# Design review: a minibinder against a halocyanin domain-containing protein

The target was a halocyanin domain-containing protein from Halobacteria: MRERATRRRVLEGVGIAATAGLAGCLFGRGDDGDYYDGESFVAEDDEPELGGHLQGIDHPGTVDWTGASEEKLVVAVGTGREGMGYAPRAVRIEAGSTVTWEWTGAGGRHDVVDTDGTFDSGEQYGEGETFSFTFDESGVYTYYCTPHRHRGMKGALEVIESGAGD

The starting design was a 64-residue minibinder: SLLEIVEALIEYYSDEAYDFWMEKFREMVERGLKGFPPEDEREYQRYSRILIRLYEIQDRLEAQ

Structure prediction before any mutation:
Amino acid sequence: MRERATRRRVLEGVGIAATAGLAGCLFGRGDDGDYYDGESFVAEDDEPELGGHLQGIDHPGTVDWTGASEEKLVVAVGTGREGMGYAPRAVRIEAGSTVTWEWTGAGGRHDVVDTDGTFDSGEQYGEGETFSFTFDESGVYTYYCTPHRHRGMKGALEVIESGAGD
Amino acid sequence: SLLEIVEALIEYYSDEAYDFWMEKFREMVERGLKGFPPEDEREYQRYSRILIRLYEIQDRLEAQ
């Protein structure tokens, strides 16, 4: 906490109010509940094994996006009270799906980096910035935000084989 | 332990990256810039590469 309080004070000294992107670097939008409205969840006994990746991180479970249209497959970047989250935290998709991460502008600079190096968005901070990746291989993917992984900014995807035979 | 050393380095470089970003963000606002200069983006990418490597090492040590 010591030197980091000084960083907060420096930003207060800048005096920039509420402009998109700039205000978001300091303050989040509150809880993530709205990002889960209307979502279906993977059954508790069918939850993917995440290797402890999200241990200690509060989230309502894995959102089931199998069968959803591509425009619905959007993960928000910079959620929660300090903007240090992804929402949904964990999703299930079919192989061949393209997921889009969209920055809220909260919490400062964020990225989306696969634990095994499969994807890396680069760091962005502007509201409405996006990164997309197409998941062709089934499996569990864990990812994090480089500057904020230590603070619990982590997410996961389970990619299952397509049931449509496409 | 090696894990404790790696965790301390992660904290150190995370703090350094945050300090750098805050300094450059303040400068960007004060000067009315639309984004960071290329040299500042390169320095931030350097922090990112260091942290990613440290996380890879941490993950390997925790899997033992």

## The site

The site lay mostly on target loops, in stretches around R109, E123 and T146, with Y144 contributed by a strand. From helix 1 of the starting binder, W21 rested on target G108 and R109, while M28 joined the binder's loop residue F36 against target Y125.

Along helix 2, binder E41 and Y44 met target R109, binder S48 hydrogen-bonded to target E123, and binder L51 lay against target T146. Binder Y55, Q58 and D59 gathered around target R149.

All structures and binding effects described here came from computational prediction, and none was measured. Each variant was compared with the parent sequence, meaning the best design up to that point.

## The end of helix 2 and target R149

Y55->F rendered the binder less potent in predicted binding. In the parent sequence, this tyrosine lay against target Y144, T146 and R149 and hydrogen-bonded to the T146 backbone. Phenylalanine kept the ring without the hydroxyl, and the variant could not be placed reliably on the target. That suggested the hydrogen bond helped to locate this end of the helix.

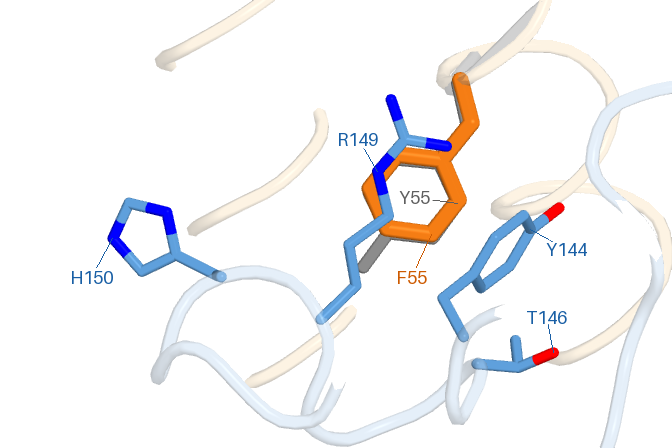
Y55->F is overlaid on the parent's pose near target Y144, T146 and R149, with the old side chain in gray, the new one in orange and target residues in blue. The close-ups each come from a single predicted structure, whose polar contacts are dashed; the description keeps to bonds found in a majority of the models.

Q58->D weakened predicted binding. The binder's glutamine had hydrogen-bonded to target R149, and with aspartate no dependable binding mode emerged. Although a carboxylate can pair with arginine, the shorter side chain may have reached it poorly, or its charge may have been unwelcome beside binder D59. Neither this mutation nor the previous one was kept.

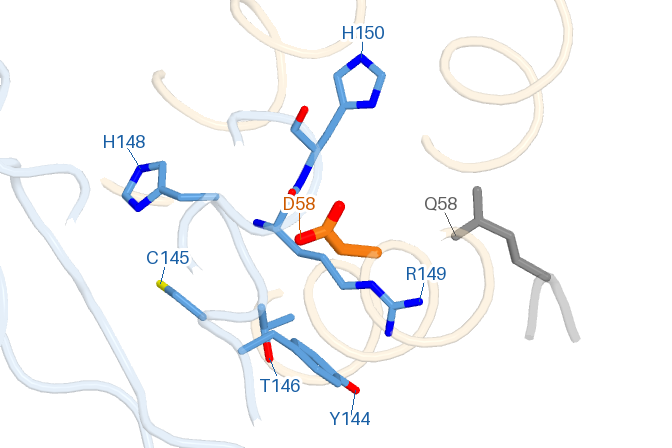
Q58->D is overlaid on the parent's pose near target Y144, H148, R149 and H150.

## The margins of helix 1

V29->A was computed against the parent sequence, and the outcome was essentially flat for binding. Neither valine nor alanine made a lasting contact with the target from this helix 1 position, so trimming the side chain probably left the interface undisturbed. Valine stayed.

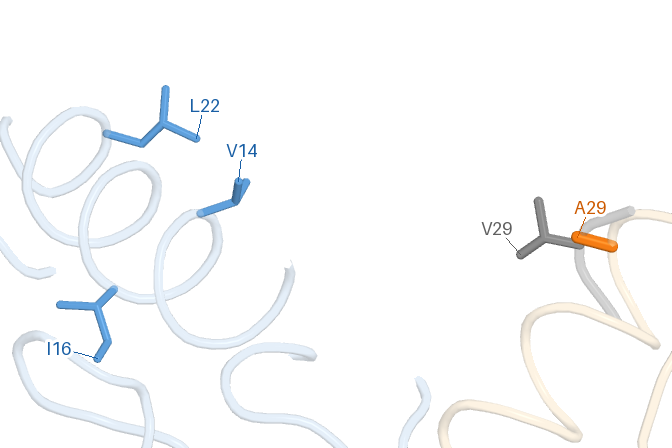
V29->A is shown with target V14, I16 and L22.

I10->V left the binder neither more nor less potent in the prediction. Isoleucine had only grazed target H150, whereas the smaller valine settled against it. On helix 2, binder I52 took over from L51 in contacting target T146. These exchanges among aliphatic side chains apparently added up to little, and the mutation was not carried forward.

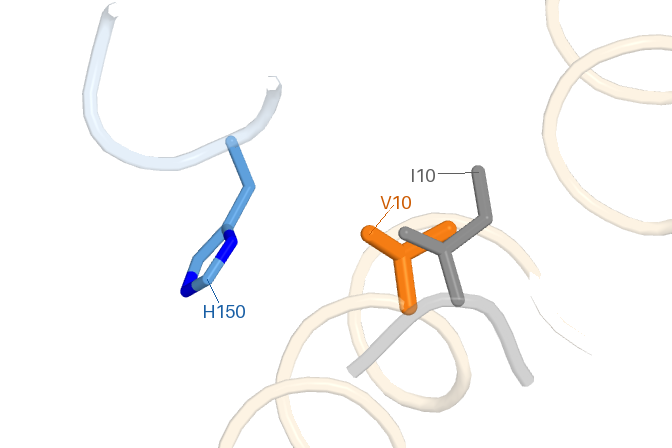
I10->V is shown beside target H150.

## Helix 2 and the charged loops

D59->W reduced predicted binding. The binder's aspartate had formed a salt bridge with target R149, and the tryptophan variant had no well-defined placement. Loss of the charge pair was a plausible cause, though the bulk of the indole could also have contributed. The parent sequence was still the starting design.

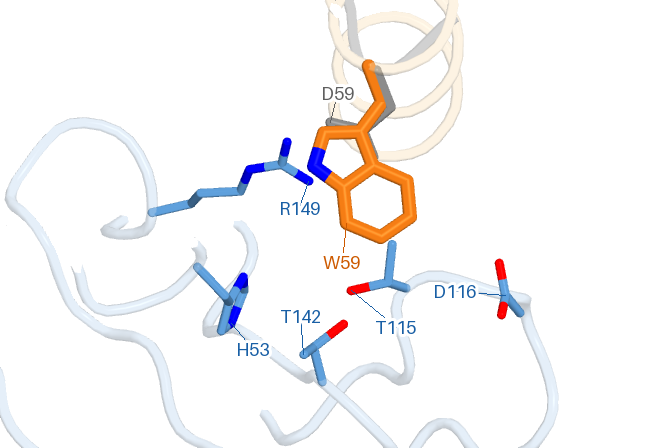
D59->W is overlaid on the parent's pose near target T115, D116 and R149.

For S48->R, the computed outcome against the parent sequence was strongly positive for binding. Serine had offered a hydrogen bond to target E123. Arginine formed salt bridges with target D111 and D120 and lay along E123 and T146, and the binder shifted on the target. Its long chain and positive guanidinium tip appeared to suit an acidic patch beyond the reach of serine. This variant became the parent sequence.

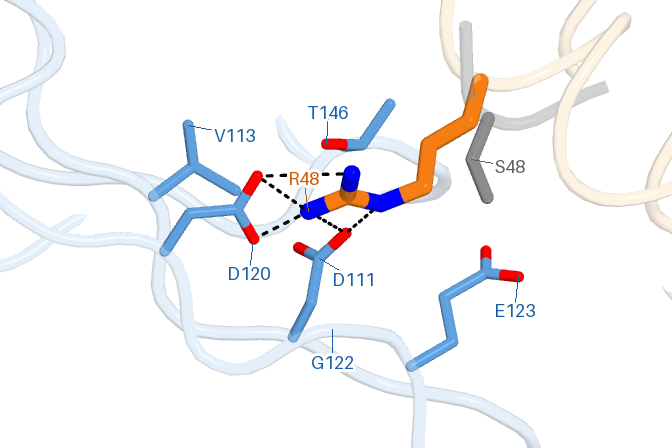
S48->R is shown among target D111, D120, E123 and T146.

Y44->L made the binder more potent in predicted binding. The tyrosine on helix 2 had leaned on target R109, while leucine had no persistent target contact, so the contacts alone did not explain the gain. One possibility was that a smaller, uncharged side chain with good helix propensity fitted the shifted pose more easily. L44 was carried forward with R48.

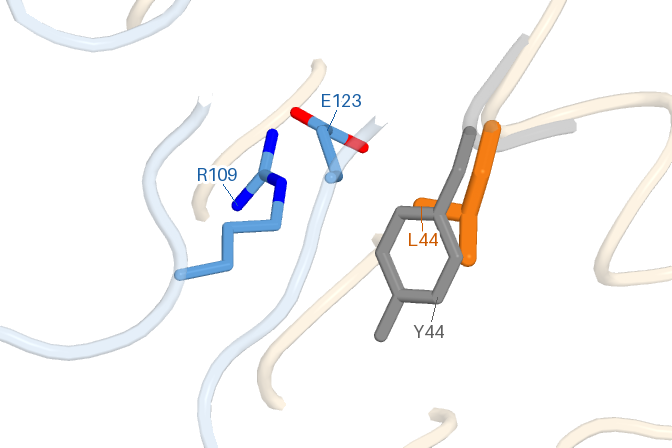
Y44->L is shown near target R109 and E123.

R48->V greatly weakened predicted binding. Valine had neither the charge nor the length to replace arginine's salt bridges with target D111 and D120, and the binder's position became uncertain. The result supported the view that this acidic patch anchored helix 2, and R48 was retained.

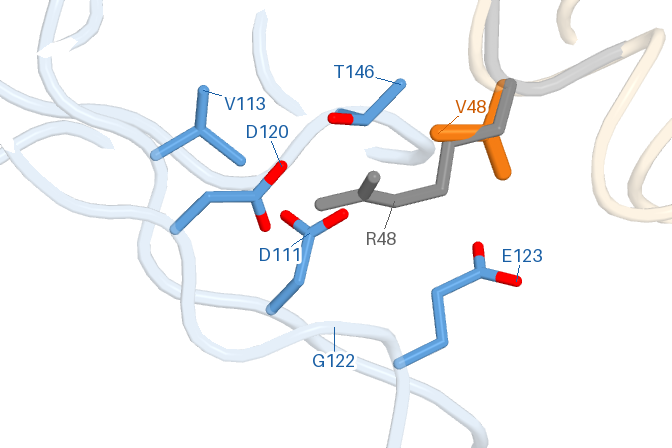
R48->V is overlaid on the parent's pose among target D111, D120, E123 and T146.

## Around target R109, E123 and P147

Computed against the parent sequence, Y18->E was strongly positive for binding. The tyrosine on helix 1 had made only glancing contact with target R109. Glutamate formed a salt bridge with that arginine and a hydrogen bond to target H148, and binder A17 gained a backbone hydrogen bond to target R109. A carboxylate seemed a much better partner for these polar groups than the ring had been. E18 joined L44 and R48 in the parent sequence.

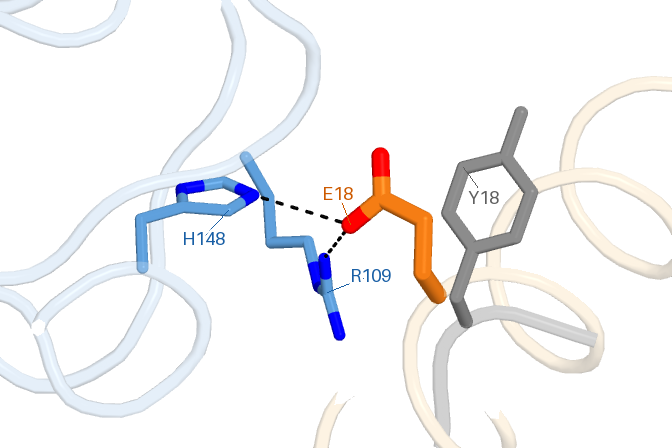
Y18->E is shown with target R109 and H148.

L51->W rendered the binder far less potent in the prediction. Leucine on helix 2 had rested on target T146, and tryptophan touched both T146 and P147. However, binder A17 lost its backbone hydrogen bond to target R109, and binder E18 lost its hydrogen bond to target H148. The larger ring may have pushed helix 1 out of alignment, gaining surface at the cost of more useful polar contacts. Leucine stayed.

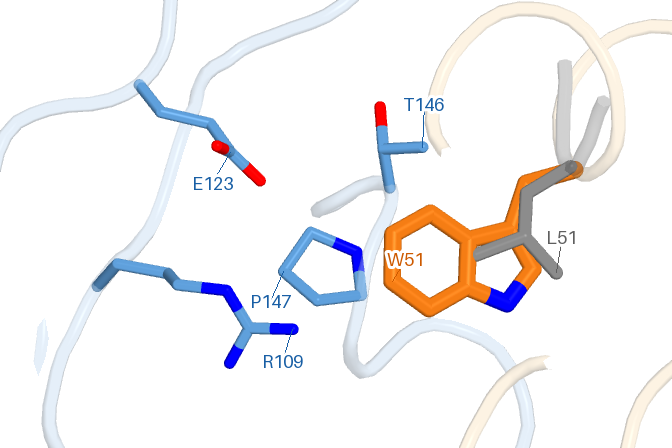
L51->W is shown near target R109, E123, T146 and P147.

L44->R sharply weakened predicted binding. In the current parent sequence, leucine just brushed target E123, and with arginine no reliable complex was obtained. Despite that nearby glutamate, a long cationic side chain may have been repelled by target R109 or competed with binder R48. The mutation was dropped.

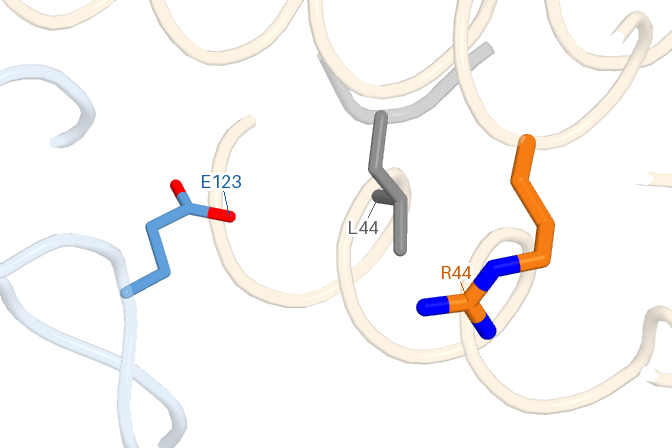
L44->R is overlaid on the parent's pose beside target E123.

The computed comparison of A17->F with the parent sequence was about flat for binding. Phenylalanine preserved the backbone hydrogen bond from this helix 1 position to target R109 and added packing against R109, E123 and P147. There was evidently room for a ring, but covering these largely charged neighbors may have offered little net benefit. Alanine was retained.

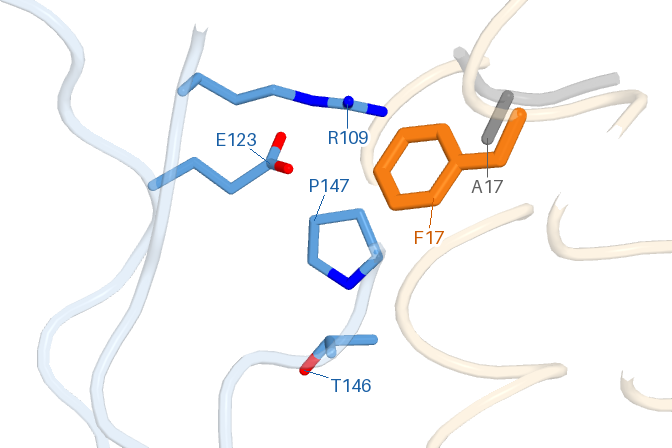
A17->F is shown near target R109, E123 and P147.

## Helix 2 at target T146 and the acidic patch

Y55->S left the binder less potent in predicted binding. Serine still touched target Y144 and R149 but lost both the packing against T146 and the hydrogen bond to its backbone. Binder Q58 gained a hydrogen bond to target R149 and binder D59 met target T115, without making up the difference. Taken with the phenylalanine result, this suggested that the position needed both a hydroxyl and a ring to carry it far enough. Y55 stayed.

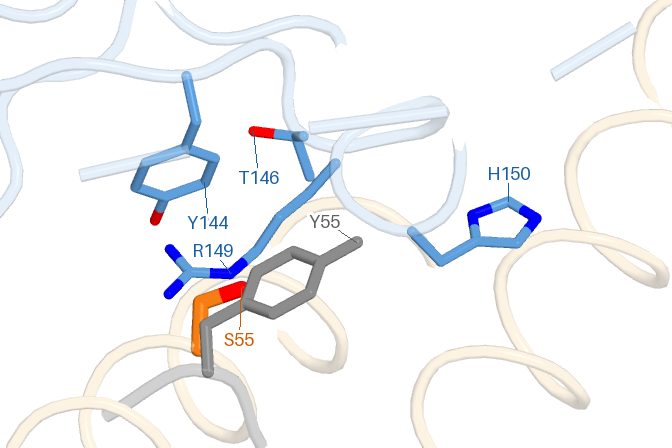
Y55->S is shown with target Y144, T146, R149 and H150.

R48->M severely weakened predicted binding. Methionine preserved much of arginine's length and flexibility but could not form salt bridges with target D111 and D120, and the variant found no convincing pose. A long nonpolar chain therefore seemed insufficient without the charged tip, and the parent sequence stood.

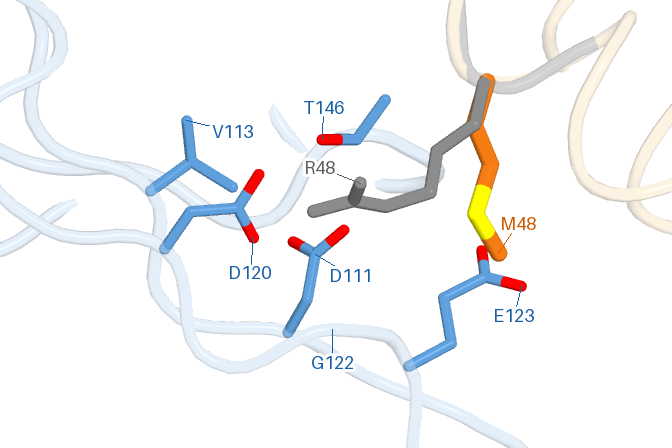
R48->M is overlaid on the parent's pose among target D111, V113, D120 and E123.

R48->S, a return to the starting residue, was computed against the parent sequence as strongly negative for binding. Serine recovered its hydrogen bond to target E123 but gave up the salt bridges with D111 and D120. Even with binder E18 and L44 present, the design appeared to depend on arginine here, and it was kept.

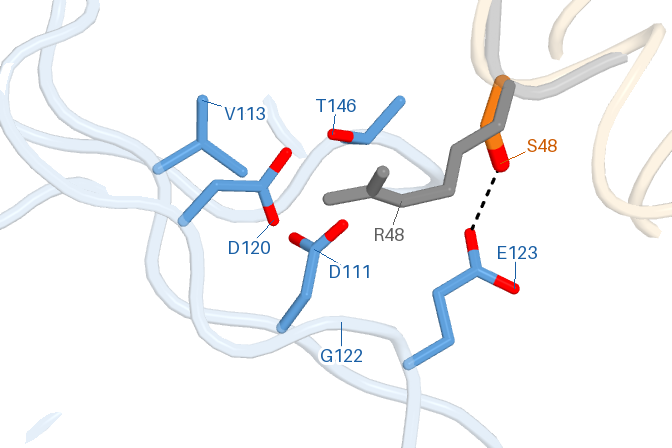
R48->S is shown among target D111, D120, E123 and T146.

## Helix 1 at target H150 and Y125

S14->K was predicted to make the binder less potent. Serine had both touched and hydrogen-bonded to target H150, whereas lysine only touched it. The hydrogen bonds from binder A17 to target R109 and from binder E18 to target H148 also disappeared, as they had with L51->W. A long, positive side chain probably disturbed the close approach of helix 1, and the mutation was not adopted.

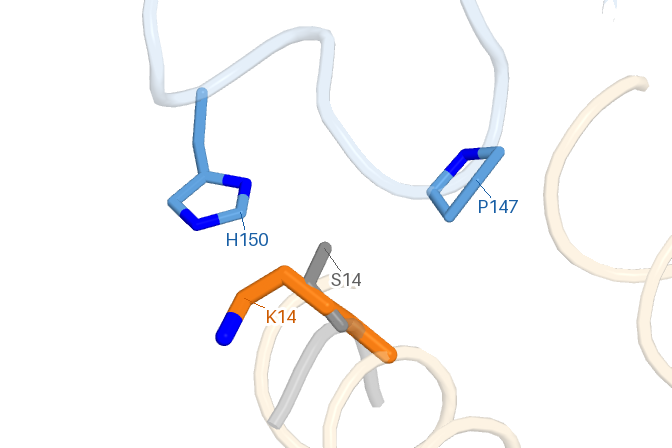
S14->K is shown near target P147 and H150.

W21->I lowered predicted binding. Tryptophan had spanned target G108, R109 and Y125, while isoleucine reached only R109. That arginine gained packing from binder F36 and L44 and a salt bridge with binder E41, but lost its salt bridge with binder E18 and its backbone hydrogen bond with binder A17. The broad indole may have held target R109 where helix 1 could engage it. Tryptophan stayed.

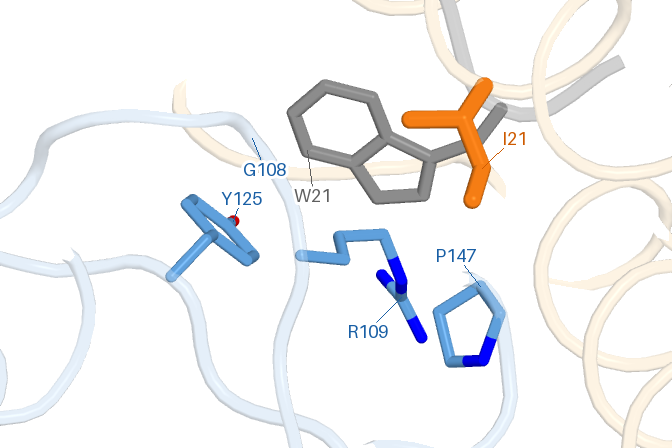
W21->I is shown with target G108, R109, Y125 and P147.

## The whole interface

The best design carried Y18->E/Y44->L/S48->R. It was predicted to bind far better than the starting design, and its interface was modelled with confidence.

Its sequence was: SLLEIVEALIEYYSDEAEDFWMEKFREMVERGLKGFPPEDERELQRYRRILIRLYEIQDRLEAQ

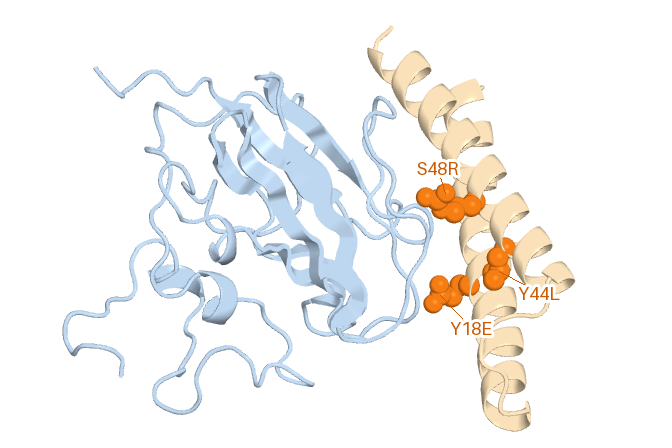
The final complex is shown with the target in pale blue, the binder in pale orange and the side chains that differ from the start as orange spheres.

Above all, the predictions favored complementary charges: arginine at binder position 48 for target D111 and D120, and glutamate at binder position 18 for target R109 and H148. Valine, methionine and serine were all much poorer at position 48.

On helix 1, they favored a small hydrogen-bonding serine at position 14 beside target H150 and a broad tryptophan at 21 over target G108, R109 and Y125. Binder F25 and M28 also lay against target Y125, though neither was varied. On helix 2, they favored leucine at 44 and 51, tyrosine at 55 to reach the target T146 backbone, and aspartate at 59 to pair with target R149. Glutamine was preferred to aspartate at 58 in the starting design, although its hydrogen bond was absent from the final interface.

The mutations tried at binder positions 10, 17 and 29 made little predicted difference, even where they added contact. The predictions argued against long cationic side chains at 14 and 44, tryptophan at 51 and 59, and changes that loosened the hold of binder A17 and E18 on target R109 and H148.